User: The target is a UspA domain-containing protein from Haloarculaceae.

Target sequence: MLSRLVHSYMTILVAVANDAVSEEVLDTAVKLGEAFDAELYVVHLLDDHLADAEAKRVRDMLRDRLADETVVATVALEHVGRSNAREGTRIGQELLEVAADVDITHIVMGHEPKGLRGRLASGDAAFSVVDAASVPVTIVPNTGA

Starting minibinder: PSEEELDRIKKEDIIFKASFGGGAIVFYPKEQLERIKEKYEKAGYAAVLAVPLLKGKILVVFLPKEKAEELNQ

A model of the two together, with the target as the first chain:
Amino acid sequence: MLSRLVHSYMTILVAVANDAVSEEVLDTAVKLGEAFDAELYVVHLLDDHLADAEAKRVRDMLRDRLADETVVATVALEHVGRSNAREGTRIGQELLEVAADVDITHIVMGHEPKGLRGRLASGDAAFSVVDAASVPVTIVPNTGA
Amino acid sequence: PSEEELDRIKKEDIIFKASFGGGAIVFYPKEQLERIKEKYEKAGYAAVLAVPLLKGKILVVFLPKEKAEELNQ
């Protein structure tokens, strides 16, 4: 049992959306970090016009949220490109780039259902990542309570 | 419809349905099936659906164990 834990070091990329922090995504990521003996690399993606002060406030809120958890978590801000292309596709590409740069072995991200029609528009990032990723990808549906 | 289109539609349908269960949907290479499943079980989940996908991948739906037990009643 203990030898298994020594061989299981890994880093999990956790993508947190700008407009809302999903507790389901964070709770799942923490549970997985414990189970995989992994650290979390939590990324808040900055969309095209988020002010620096707001970005720092969200980063600090995430750090506070994770401070008491048993897993080690790093919180970073990453910019998404300034294209008018579909936002979800650009978000997915940025996550894949971060995953390659930080040697990520597992991706955890949310997916917010908006009914049949709206689901596809809001979920493009998840599908972009799932289609292209070479590592396991966990999609956590946001129940939206 | 092409195989790729059917694969995409299958993924979308499963994600939509799983959104009502409060679980996690995991996409990974099928040769890692037992390793990933073991880790999710350690995290308090149970696999309730496994669907093979194109290019040797698999989609697995995990629910918290208590919810998975409710579905099996």

Expert: Every structure and binding outcome here is a prediction, with no measurement behind it.

User: What do I25L and K39S do to the binder?

Expert: The variant is predicted to bind worse. Leu25 keeps Ile25's backbone hydrogen bond to target Ile139 and its contact with Pro141. In helix 2, Ser39 still meets target Phe36 but lacks lysine's hydrogen bond to the Ala35 backbone. Binder Ile15 also leaves target Phe127. These losses may matter, though neither mutation is isolated.

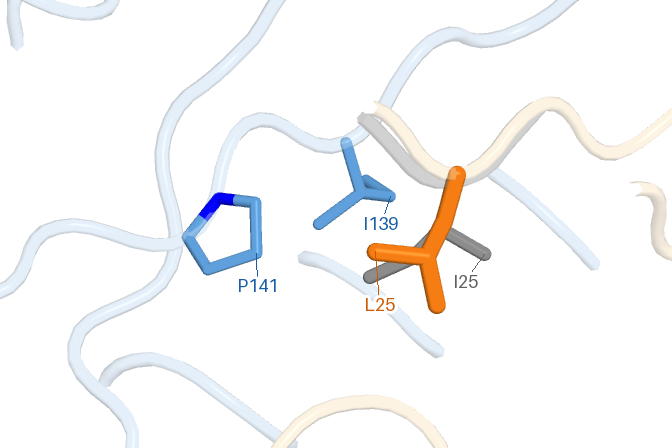
I25L beside target Ile139 and Pro141, with the old side chain gray, the new one orange and target residues blue. Dashes in these pictures mark polar contacts in a single prediction; a bond that most other predictions lack is treated as absent in the text.

User: What about A43D?

Expert: It brings a large predicted loss. Ala43, in helix 2, rests against target Lys31, whereas the aspartate variant has no reliable binding position. Despite the nearby lysine, the site may be too tight and nonpolar for a carboxylate.

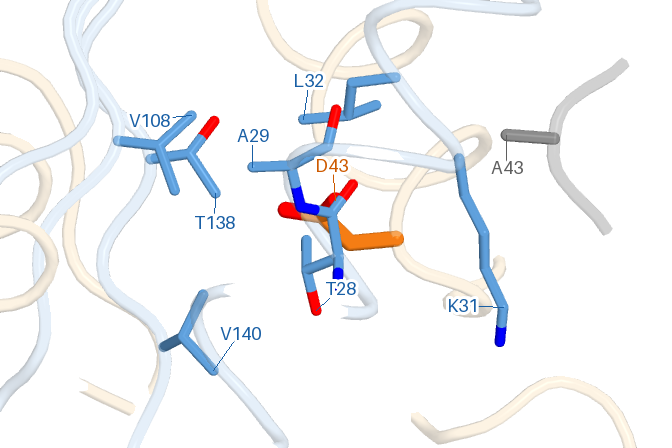
A43D overlaid on the earlier pose, near target Thr28, Lys31 and Leu32.

User: And K42L?

Expert: This is predicted to be neutral. Lys42 in helix 2 lies against target Ala35, which leucine only grazes, suggesting that this contact contributes little.

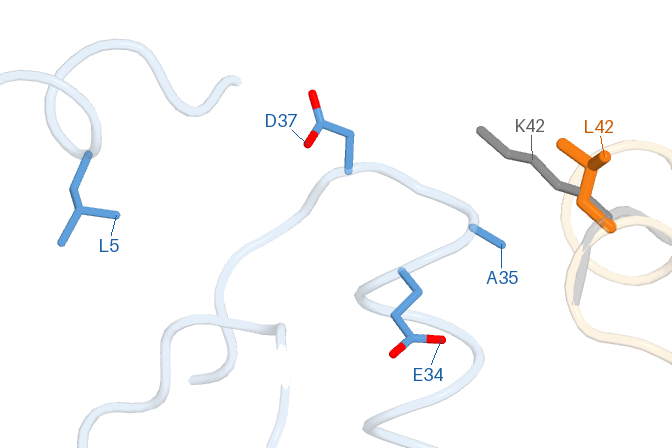
K42L near target Glu34, Ala35 and Asp37.

User: How does I15V fare?

Expert: Predicted affinity increases, and this variant becomes the parent sequence. Valine, in helix 1, contacts target His111 and Phe127 just as isoleucine does, so the contacts do not explain the gain.

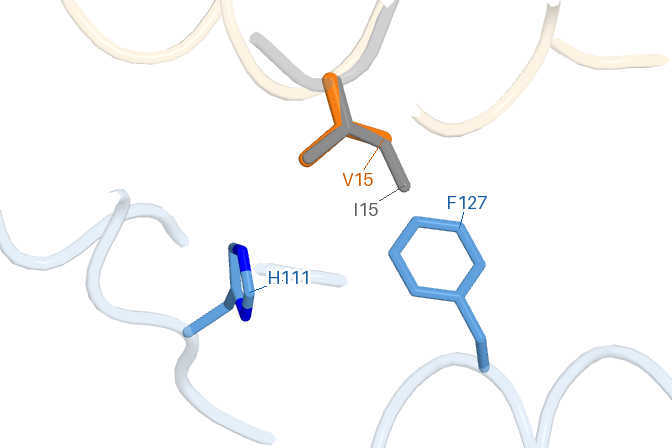
I15V beside target His111 and Phe127.

User: What happens with V26I and F27E?

Expert: They are predicted to destabilize the complex greatly. In the parent's strand 1, Val26 touches target Thr138, while Phe27 covers target Val130 and Ile139 and pairs its backbone with Val137. The variant cannot be placed with confidence, and either mutation could be responsible.

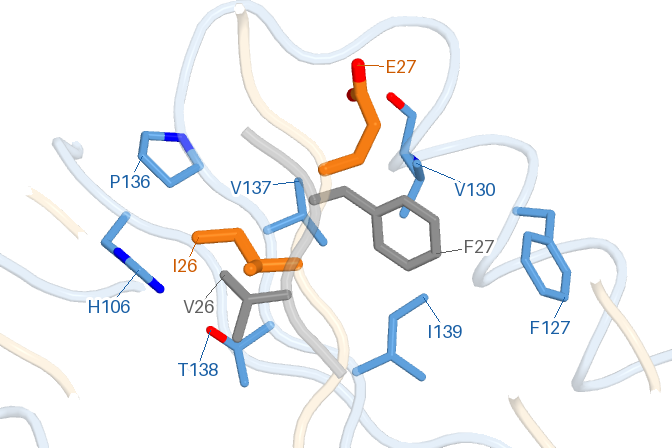
V26I and F27E near target Val130, Val137, Thr138 and Ile139.

User: And F27E alone?

Expert: It too is predicted to bind far worse. Again no dependable pose emerges, so F27E suffices without V26I. Replacing an aromatic ring with a charge against target Val130 and Ile139 probably sacrifices hydrophobic packing and takes the carboxylate away from water.

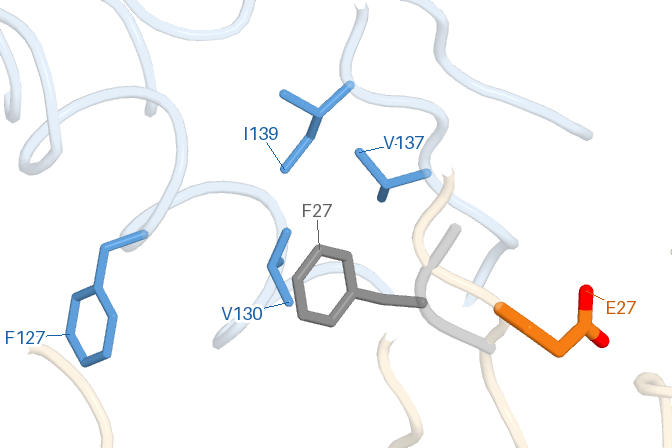
F27E with target Phe127, Val130, Val137 and Ile139.

User: What about I25T with Y40T?

Expert: Predicted affinity decreases sharply. In the parent, Ile25 pairs with target Ile139 and touches Pro141, while Tyr40 in helix 2 meets target Leu32 and Phe36 and hydrogen-bonds to Thr138. The variant's placement is uncertain. The threonines may remove too much nonpolar surface, but their separate effects are unknown.

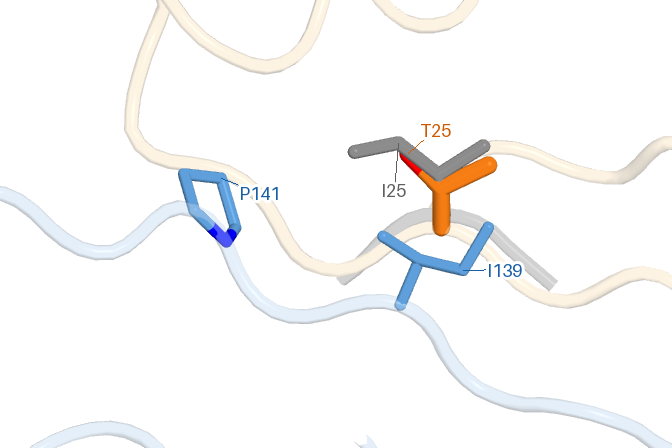
I25T beside target Ile139 and Pro141.

User: How about R8Y and E12Q?

Expert: The pair is predicted to be deleterious. Arg8 and Glu12 in helix 1 both lean on target Phe127, and Arg8 forms a salt bridge with target Asp131. Neither replacement holds a consistent contact, which seems to outweigh a hydrogen bond gained between binder Lys39 and the target Ala35 backbone.

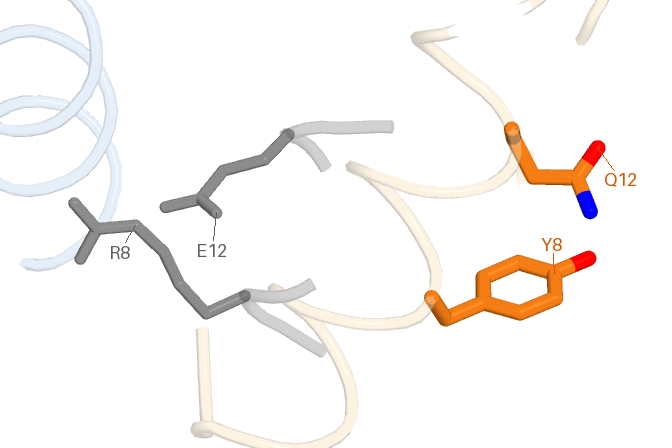
R8Y and E12Q, with the old binder overlaid on the new pose.

User: What does G23F do?

Expert: The result is a predicted loss. Gly23 in strand 1 only brushes target Val140 and Pro141, while phenylalanine reaches Thr28 and Thr138. The binder shifts and its strand pairing slips: Ala24 replaces Ile25 opposite target Ile139, and Val26 pairs with target Val137. Ile25 leaves target Pro141 and Arg8 loses its bridge to target Asp131, perhaps costing more than the ring adds.

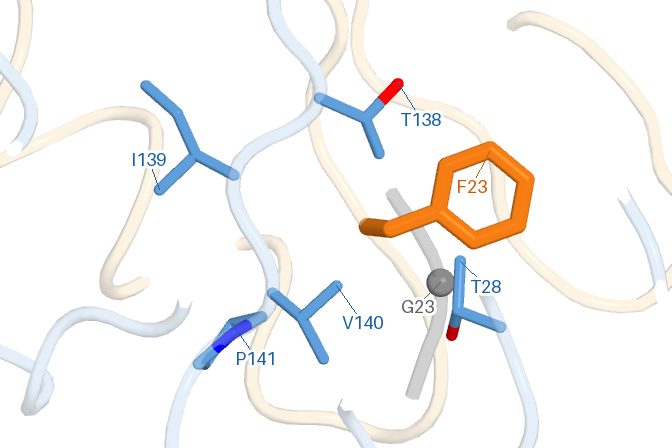
G23F near target Thr28, Thr138, Val140 and Pro141.

User: And G23F together with Y40T?

Expert: This variant is predicted to bind better and becomes the parent sequence, keeping I15V. The pose shifts here too, and Ile25 and Arg8 give up the same contacts, but Phe23 now sits against target Leu32 and Val140 as well as Thr28 and Thr138. Thr40 only skims target Leu32 and Phe36, without tyrosine's bond to Thr138. Binder Glu12 gains a hydrogen bond to target His111 and contact with Lys114, although binder Asp7 approaches the like-charged target Asp131.

Since G23F alone is a predicted loss, Y40T helps in this setting, probably by vacating room for the new ring.

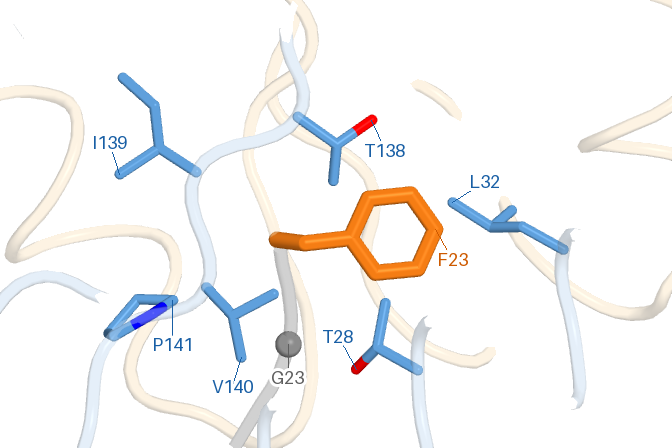
G23F among target Thr28, Leu32, Thr138 and Val140.

User: What comes of G22M and A24Q?

Expert: They are predicted to be strongly deleterious. In the parent, loop residue Gly22 lightly touches target Pro141 and Ala24 pairs with the target Ile139 backbone. Both replacements instead meet target Thr138, Gln24 with a hydrogen bond. The binder moves, and Glu12 loses target His111 and Lys114. The added bulk may disrupt the strand alignment.

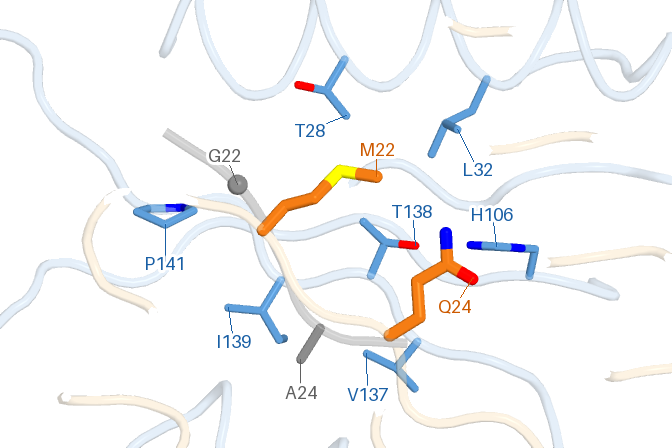
G22M and A24Q near target Thr138, Ile139 and Pro141, with the old binder overlaid on the new pose.

User: What about I25S and A43M?

Expert: Predicted affinity decreases. Ser25 hydrogen-bonds to target Thr138 in place of isoleucine's packing. Met43 reaches target Lys31, Leu32 and Ala35, where alanine only grazes Ala35. Despite other gains nearby, binder Phe23 loses target Leu32 and Glu12 loses its bond to target His111. Methionine may compete with Phe23, though the serine could also be responsible.

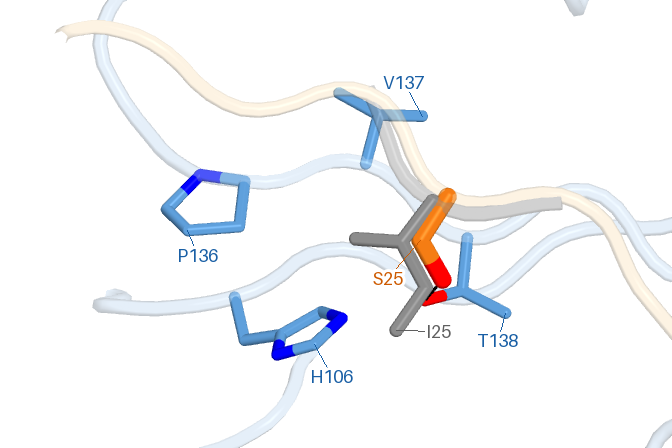
I25S near target His106, Pro136, Val137 and Thr138.

User: And F16E?

Expert: Predicted binding is essentially unchanged. Phe16 in helix 1 hardly reaches target Pro113; glutamate rests against it, while binder Val15 loses target Pro141. This position seems peripheral enough to accept a charge. The parent sequence stays.

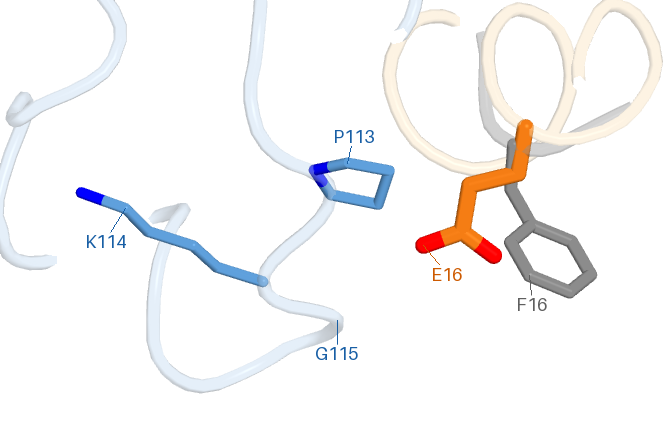
F16E beside target Pro113, Lys114 and Gly115.

User: How do V15S and F23L fare?

Expert: The predicted loss is large. Val15 nestles among target His111, Phe127, Ile139 and Pro141, whereas serine only brushes His111 and Phe127. Leu23 retains target Thr138 but loses Thr28, Leu32 and Val140. Binder Glu12 also loses its contacts. Both hydrophobic sites appear underfilled, though the cost of each is unknown.

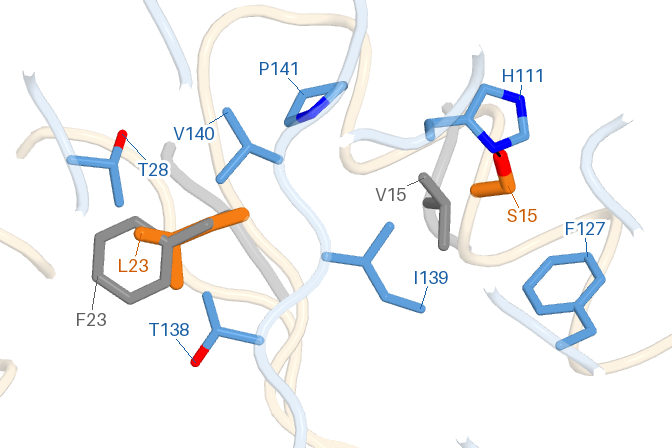
V15S and F23L with target Thr28, His111, Phe127, Thr138 and Val140.

User: What about E12Q with F23Y?

Expert: This variant is predicted to bind far worse. Gln12 keeps target Phe127 but loses His111 and Lys114. Tyr23 leaves phenylalanine's site and scarcely touches target Ile139 and Pro141. The strand slips back to its starting pairing, and binder Val15 loses target Ile139 and Pro141. The added hydroxyl may fit poorly in a largely nonpolar site, but E12Q could contribute too.

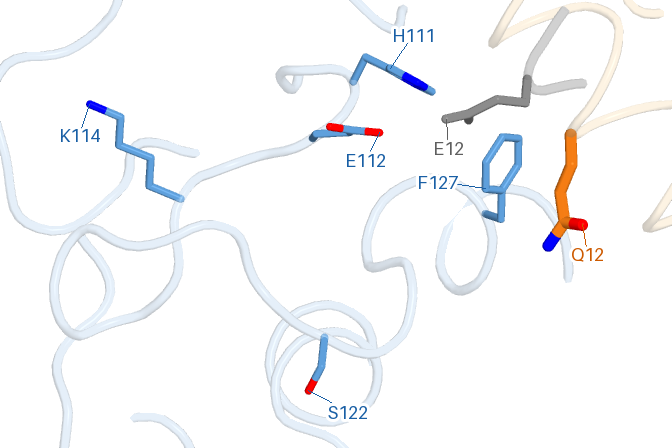
E12Q near target His111, Lys114 and Phe127.

User: What does Y28N do?

Expert: It is predicted to be neutral and is not carried forward. The binder's loop residue Tyr28 skims target Ser134, Val135 and Pro136. Asparagine hydrogen-bonds to the Ser134 backbone, perhaps offset as binder Glu12 loses target Phe127 and binder Lys57 loses its bond to the target Asp131 backbone.

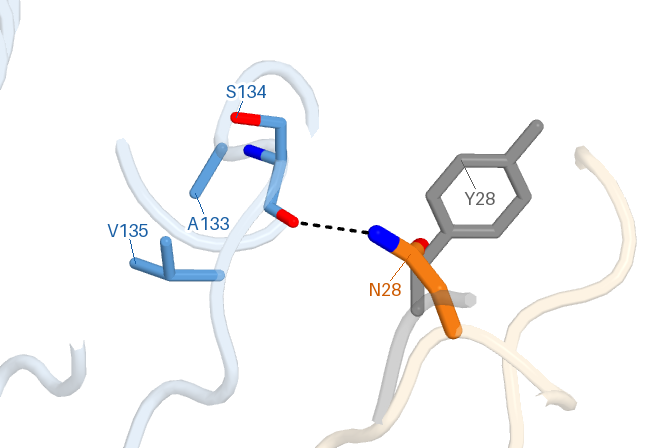
Y28N beside target Ala133, Ser134 and Val135.

User: Which design is best overall?

Expert: The one carrying I15V, G23F and Y40T. It is predicted to bind far better than the starting design, with a confidently modelled interface.

Final sequence: PSEEELDRIKKEDIVFKASFGGFAIVFYPKEQLERIKEKTEKAGYAAVLAVPLLKGKILVVFLPKEKAEELNQ

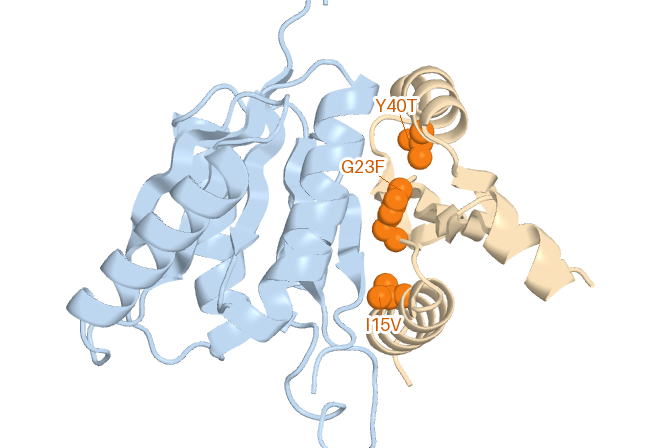
The final complex, with the target pale blue, the binder pale orange and the side chains changed by I15V, G23F and Y40T as orange spheres.

User: What does this target want from a binder?

Expert: The predictions favor a paired strand flanked by hydrophobic side chains. Binder Ala24 and Val26 bond to the backbones of target Ile139 and Val137. Phenylalanine at 23 covers target Thr28, Leu32, Thr138 and Val140 when position 40 is the smaller threonine. A compact nonpolar valine at 15 suits the site around target His111 and Phe127, while binder Phe27 and Ile36 cover target Pro136.

Charged side chains on helix 1 complete the modelled interface: Arg8 and Lys11 bridge to target Asp124 and Asp131, respectively, and Glu12 hydrogen-bonds to target His111. Binder positions 16, 28 and 42 tolerate the mutations tried.

The predictions disfavor acidic residues at 27 and 43, at least in the earlier pose. Judging only from paired mutations, they also discourage bulk at 22 and 24, small polar residues at 15 and 25, glutamine at 12, and leucine or tyrosine in place of Phe23.